User: The target is a phage baseplate plug family protein from Telmatospirillum sp. J64-1: MSFYDIPLSGLPESFTIRLGGQDYRLTLRWCDAPEGGWLLDLAEAEGATLAAGLPLLPGVDLLAGHAHLGVGGKLWCHSPGGLPPGPGDLGTSAQLIFETDDEEDMP

The starting binder is a nanobody, numbered sequentially: QVQLVESGGGLVQAGGSLRLSCAASGSLSNIIAMGWYRQAPGKQRELVAAINGSGYTKYADSVKGRFTISRDNAKNTVYLQMNSLKPGDTAVYYCNLGRREEKGRVPYWGQGTQVTVSS

Reply: Every structure and binding outcome here is a computer prediction, not a measurement.

User: Binder Asn52 in CDR2 hydrogen-bonds to target Ser9 and the Pro12 backbone, while binder Tyr56 rests against target Leu11 and Pro12. After p.Asn52Ser with p.Tyr56Phe, does predicted binding go down?

Reply: Yes, sharply, and no reliable pose emerges. Serine may be too short for asparagine's bonds, but this variant cannot separate the two mutations.

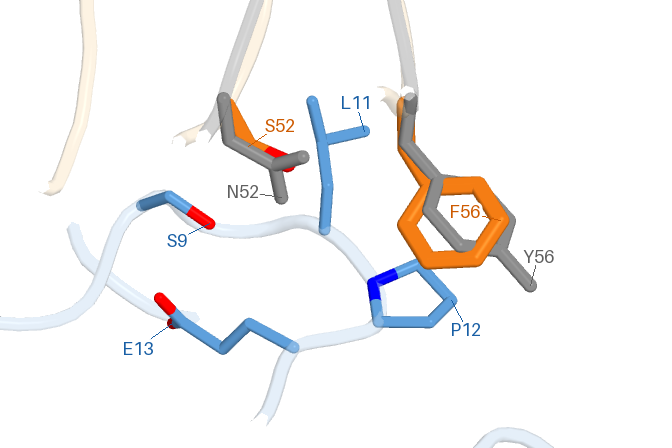
Mutations p.Asn52Ser and p.Tyr56Phe near target Ser9, Leu11 and Pro12, with old side chains gray, new ones orange and target residues blue. Dashes in these pictures mark polar contacts in a single prediction; the discussion ignores those that don't recur across predictions.

User: In the binder's CDR3, Lys103 and Val106 have no steady target contacts. What verdict would you give p.Lys103Tyr with p.Val106Ala?

Reply: Unfavourable; predicted binding falls. Tyr103 reaches target Tyr4 and hydrogen-bonds to the Arg18 backbone, but the pose shifts. Ala106 makes no lasting contact, so the loss might reflect altered support for the loop.

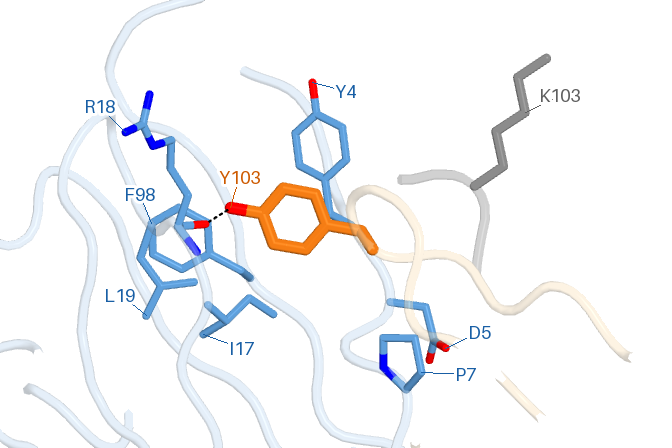
Mutation p.Lys103Tyr near target Tyr4, Ile17 and Arg18.

User: My colleague thinks p.Tyr56Glu, replacing the ring against target Leu11 and Pro12, lowers predicted binding relative to the parent. Is that so?

Reply: Yes, greatly, with no convincing pose. A carboxylate is probably a poor partner for those nonpolar side chains.

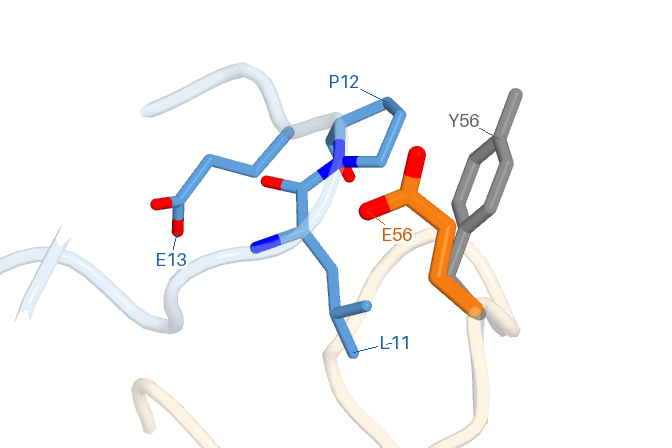
Mutation p.Tyr56Glu near target Leu11, Pro12 and Glu13.

User: Binder Thr57 grazes target Leu11, and Lys58 packs against it. True or false: p.Thr57Leu with p.Lys58Ile weakens predicted binding.

Reply: True, by a wide margin, and the pose becomes uncertain. Lysine's long, flexible chain may fit there better than branched isoleucine, though either mutation could be responsible.

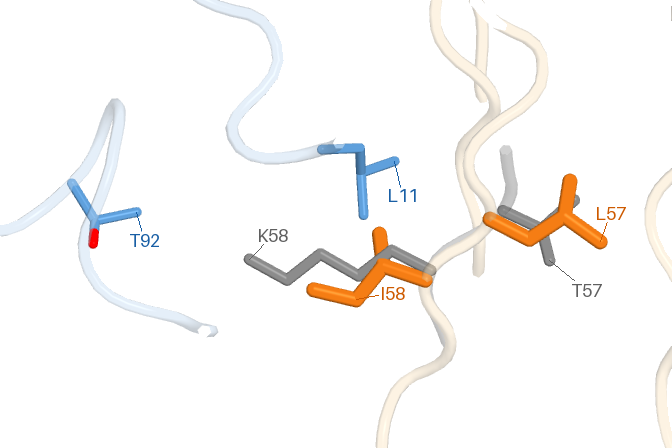
Mutations p.Thr57Leu and p.Lys58Ile near target Leu11 and Thr92.

User: Binder Asn30 in CDR1 only brushes target Thr16. Is p.Asn30Asp predicted to be the better binder?

Reply: No, it is predicted comparable. Aspartate keeps that faint contact, and this peripheral position seems to tolerate the charge. The parent is still the starting design.

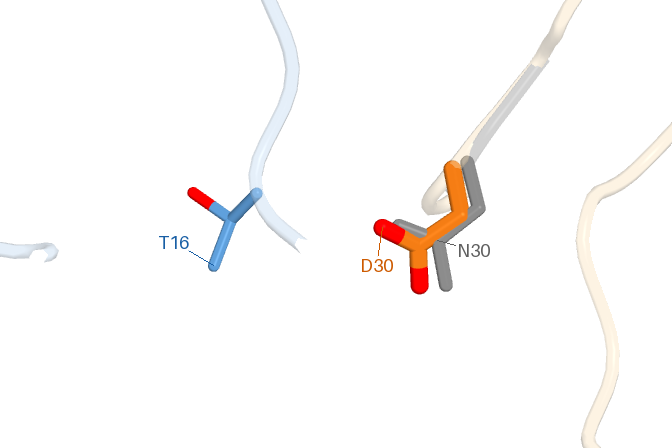
Mutation p.Asn30Asp near target Thr16.

User: After p.Tyr56Arg, which puts a positive charge in place of the ring on target Leu11 and Pro12, does predicted binding drop?

Reply: Yes, it drops. The binder adopts a different pose, where Arg56 finds no stable partner. With both charges faring poorly, this patch appears to prefer a nonpolar face.

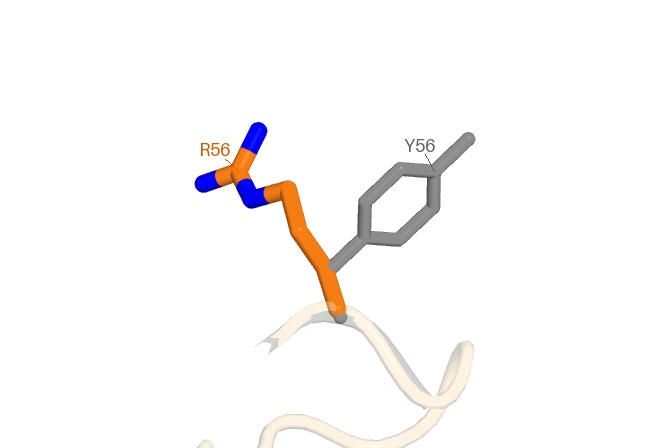
Mutation p.Tyr56Arg on the binder.

User: What is your verdict on p.Asn52Gly with p.Tyr56Met, changing both binder residues that meet target Leu11 and Pro12?

Reply: Strongly unfavourable; predicted binding collapses and no dependable pose remains. Glycine has no side chain to hydrogen-bond with, and methionine lacks a flat ring. Either could matter.

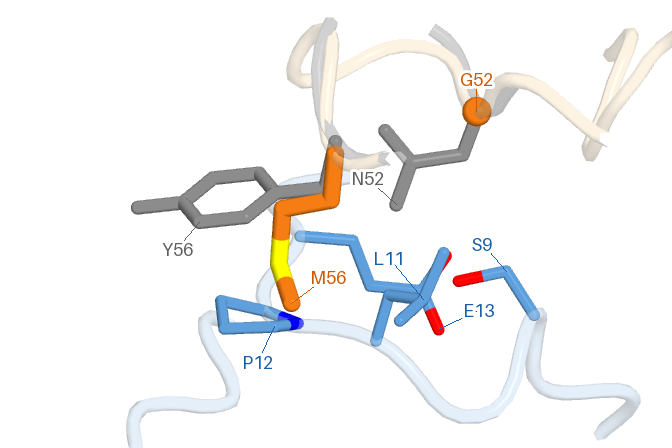
Mutations p.Asn52Gly and p.Tyr56Met near target Ser9, Leu11 and Pro12.

User: Binder Thr57 lies just within reach of target Leu11. Is my colleague right to expect poorer binding from p.Thr57Ile?

Reply: No, it is predicted to bind more strongly and becomes the parent. Ile57 still only skims Leu11, so the contacts do not explain the gain.

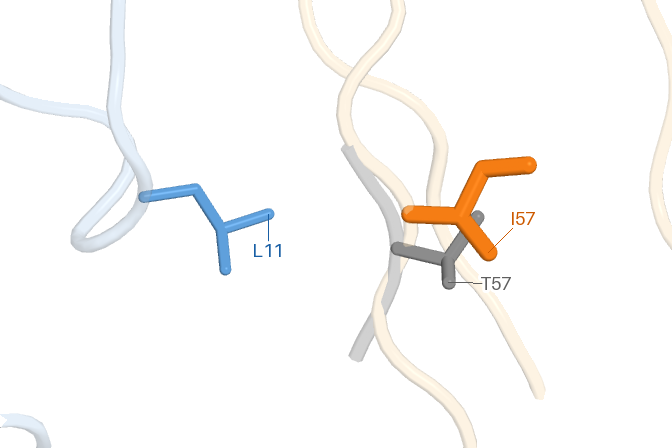
Mutation p.Thr57Ile near target Leu11.

User: In this parent, Asn52 bonds to target Ser9 and Pro12, while Ile57 and Lys58 lightly touch Leu11. True or false: combining p.Asn52Arg, p.Ile57Phe and p.Lys58Arg weakens predicted binding.

Reply: True, severely, leaving no trustworthy pose. Three larger side chains may crowd the target loop, but none can be singled out.

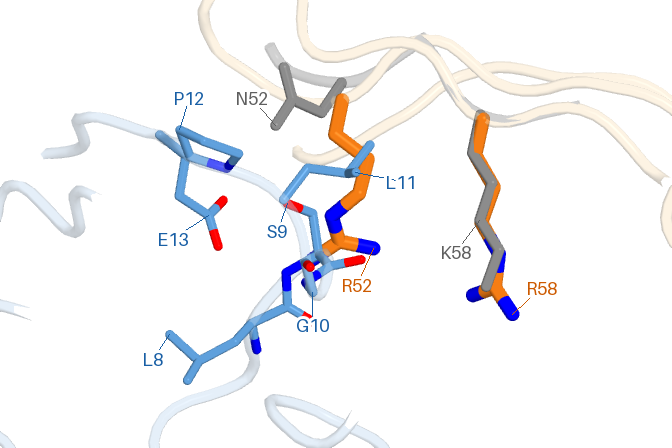
Mutations p.Asn52Arg and p.Lys58Arg near target Ser9, Leu11 and Pro12.

User: Binder Ala33 and Lys103 lack steady contacts, and Gly104 grazes target Pro7. Is the variant with p.Ala33Leu, p.Lys103Tyr and p.Gly104Phe predicted to bind better?

Reply: Yes, and all three mutations pass into the parent. Leu33 packs against target Ser9. Tyr103 nestles among target Tyr4, Ile6, Ile17, Leu19 and Pro107 and hydrogen-bonds to the Arg18 backbone. Phe104 only brushes target Pro7, which binder Arg105 stops packing against.

Burying a ring in that hydrophobic patch plausibly helps. However, Tyr103 also appeared in a variant that fared worse, so its setting seems to matter and it cannot take sole credit.

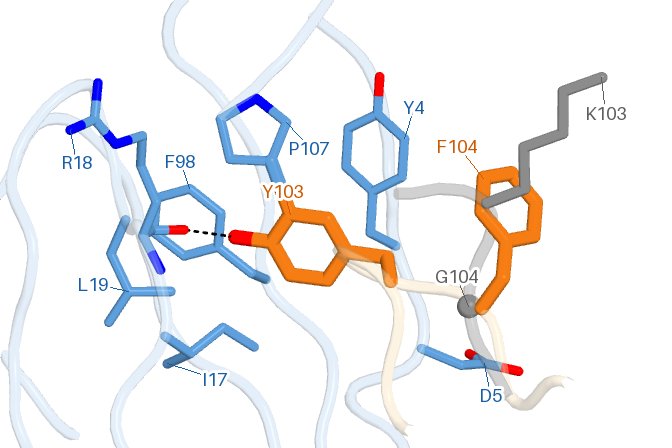
Mutations p.Lys103Tyr and p.Gly104Phe near target Tyr4, Ile17, Arg18 and Leu19.

User: Binder Asn52 still bonds to target Ser9 and the Pro12 backbone. After p.Asn52Ser alone, does predicted binding go down?

Reply: Yes, steeply. Ser52 loses both hydrogen bonds and makes only glancing contact with target Leu11 and Pro12. The amide, which can both donate and accept, apparently spans a gap that a short hydroxyl cannot.

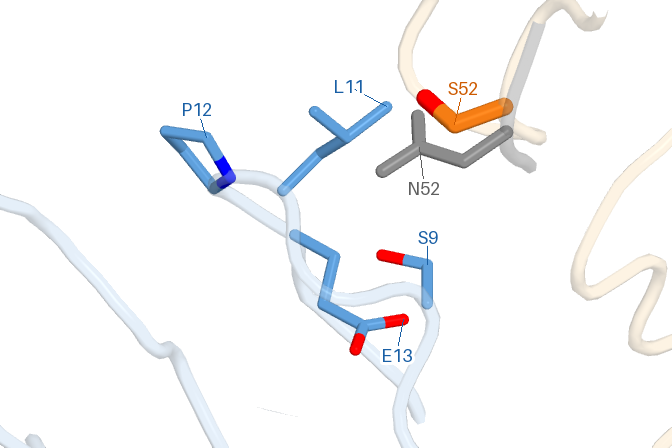
Mutation p.Asn52Ser near target Ser9, Leu11 and Pro12.

User: Binder Arg100 forms a salt bridge with target Glu13, hydrogen-bonds to the Pro7 backbone and lies against Pro7 and Phe15. Binder Asn30 brushes target Thr16. What verdict for p.Asn30Asp with p.Arg100Val?

Reply: Very unfavourable; predicted binding plunges, without a credible pose. Asp30 was neutral earlier, so suspicion falls on valine, which lacks arginine's reach and charge.

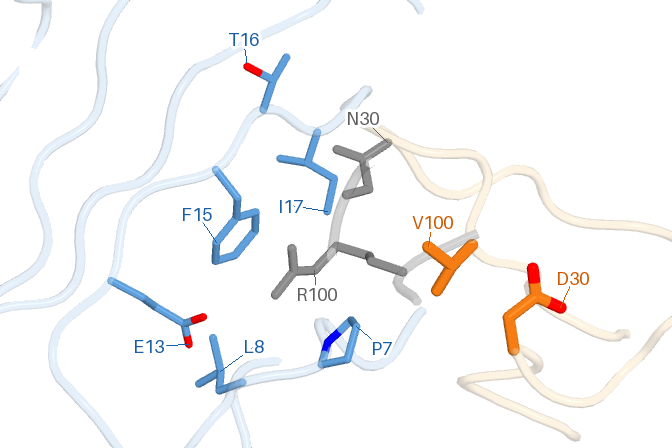
Mutations p.Arg100Val and p.Asn30Asp near target Pro7, Glu13, Phe15 and Thr16.

User: Binder Tyr56 still covers target Leu11 and Pro12. My colleague expects p.Tyr56Phe alone to bind more poorly than the parent. Do you agree?

Reply: No, predicted binding is comparable, and the parent keeps tyrosine. Phe56 holds both contacts, suggesting that the ring matters and the hydroxyl is dispensable. That also points to Ser52 as the likelier problem in the first variant.

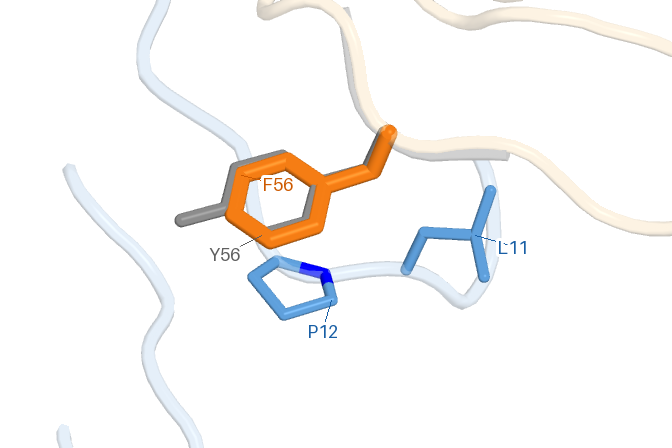
Mutation p.Tyr56Phe near target Leu11 and Pro12.

User: True or false: p.Asn52Lys, replacing the amide bonded to target Ser9 and Pro12, weakens predicted binding.

Reply: True, drastically, and no pose is well supported. Lysine is longer, charged and unable to accept a hydrogen bond through its side chain, so it probably cannot reproduce asparagine's fit.

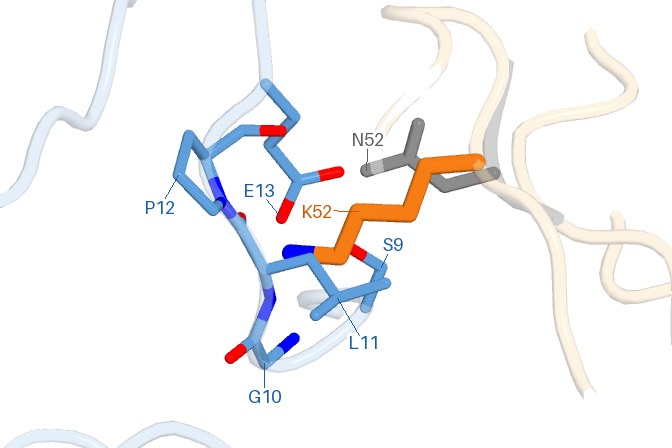
Mutation p.Asn52Lys near target Ser9, Leu11 and Pro12.

User: Binder Tyr56 rests on target Leu11 and Pro12, Arg100 pairs with target Glu13, and Tyr103 fills the patch around target Ile17. Is p.Tyr56Leu with p.Arg100Tyr and p.Tyr103Leu predicted to be better?

Reply: No, it is predicted far worse, with no settled pose. Two contacting rings and the salt bridge go at once, and their shares in the loss are unknown.

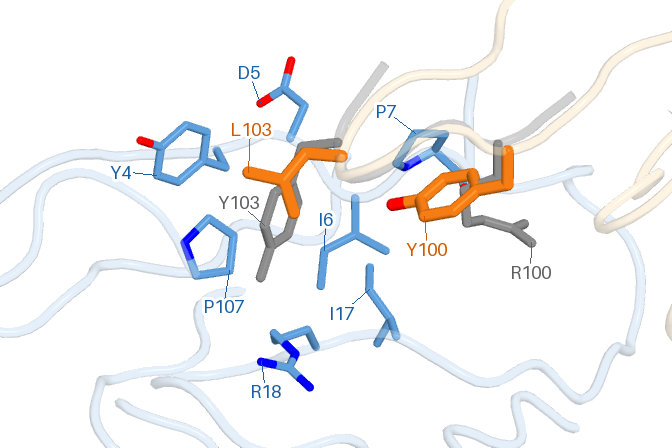
Mutations p.Tyr103Leu and p.Arg100Tyr near target Tyr4, Pro7 and Ile17.

User: Binder Asn30 and Ile57 just skim target Thr16 and Leu11, respectively. After p.Asn30Asp with p.Ile57Thr, does predicted binding go down?

Reply: No, it goes up, and this becomes the parent. Asp30 has no steady contact, Thr57 still grazes Leu11, and Tyr103 loses its packing with target Leu19. None of that explains the gain. Earlier, Asp30 was neutral and isoleucine beat threonine at 57, so these effects may depend on the surrounding sequence.

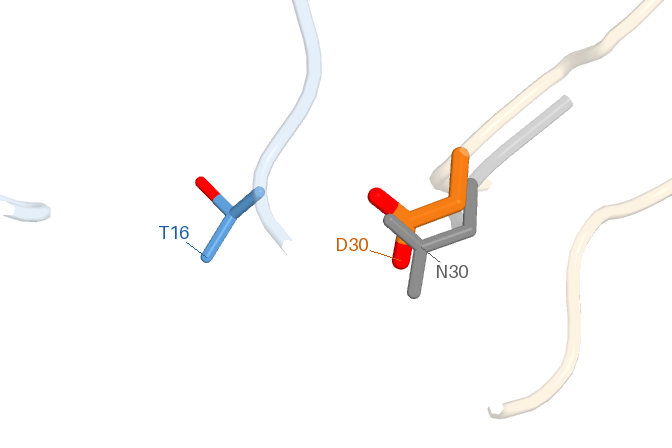
Mutation p.Asn30Asp near target Thr16.

User: Binder Leu33 sits against target Ser9, Arg100 engages target Pro7, Glu13 and Phe15, and Arg105 now hydrogen-bonds to the target's Leu8 backbone. What verdict for p.Leu33Trp, p.Arg100Tyr and p.Arg105Thr together?

Reply: Highly unfavourable; predicted binding falls far, and the binder cannot be placed reliably. Losing both arginines' polar contacts could account for it, as could tryptophan's bulk.

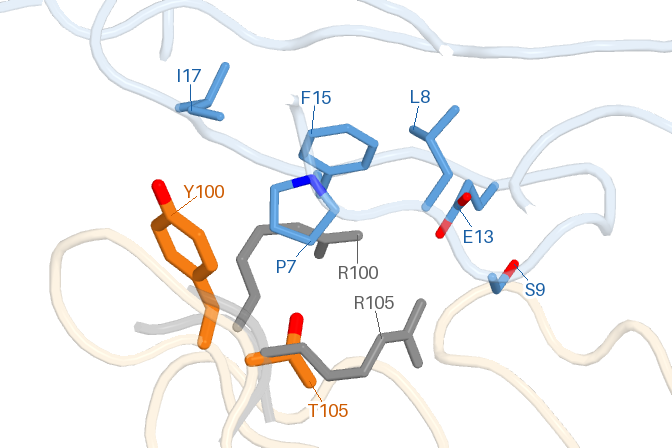
Mutations p.Arg100Tyr and p.Arg105Thr near target Pro7, Leu8 and Glu13.

User: Which design is best overall?

Reply: The one carrying p.Asn30Asp, p.Ala33Leu, p.Lys103Tyr and p.Gly104Phe, with position 57 back to threonine. It has a confidently modelled interface and is predicted to bind far better than the start: QVQLVESGGGLVQAGGSLRLSCAASGSLSDIILMGWYRQAPGKQRELVAAINGSGYTKYADSVKGRFTISRDNAKNTVYLQMNSLKPGDTAVYYCNLGRREEYFRVPYWGQGTQVTVSS

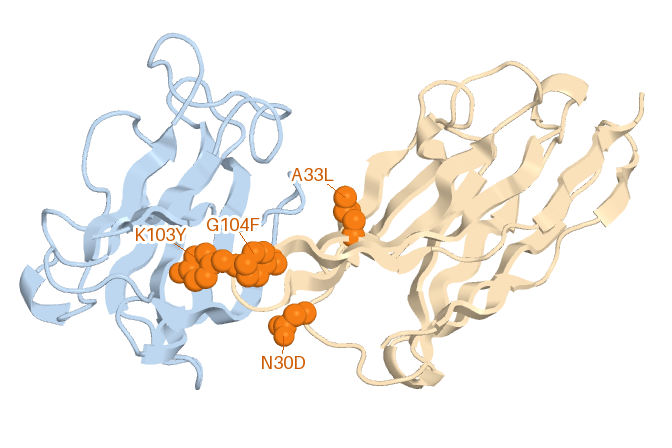
The final complex, with the target pale blue, the binder pale orange and side chains that differ from the start as orange spheres.

User: What does this target want from a binder?

Reply: The predictions favour a close fit to the target's stretch from Pro7 to Phe15. At binder position 52 they favour asparagine, bonding to target Ser9 and Pro12, and at 56 an aromatic ring over target Leu11 and Pro12. They also favour keeping Arg100 opposite target Glu13, although it was only replaced alongside other mutations.

Binder Tyr103, introduced together with Leu33 and Phe104, extends the interface to target Tyr4, Ile6, Ile17, Phe98 and Pro107. Further support comes from binder Ile32 and Leu33 at target Ser9, Ser54 at Glu13 and Ser14, Lys58 at Leu11, and Arg105 at the Leu8 backbone.

The predictions argue against shortening or lengthening residue 52, putting a charge at 56, or giving up the salt bridge at 100. Binder positions 30 and 57 lie at the edge and show no consistent preference.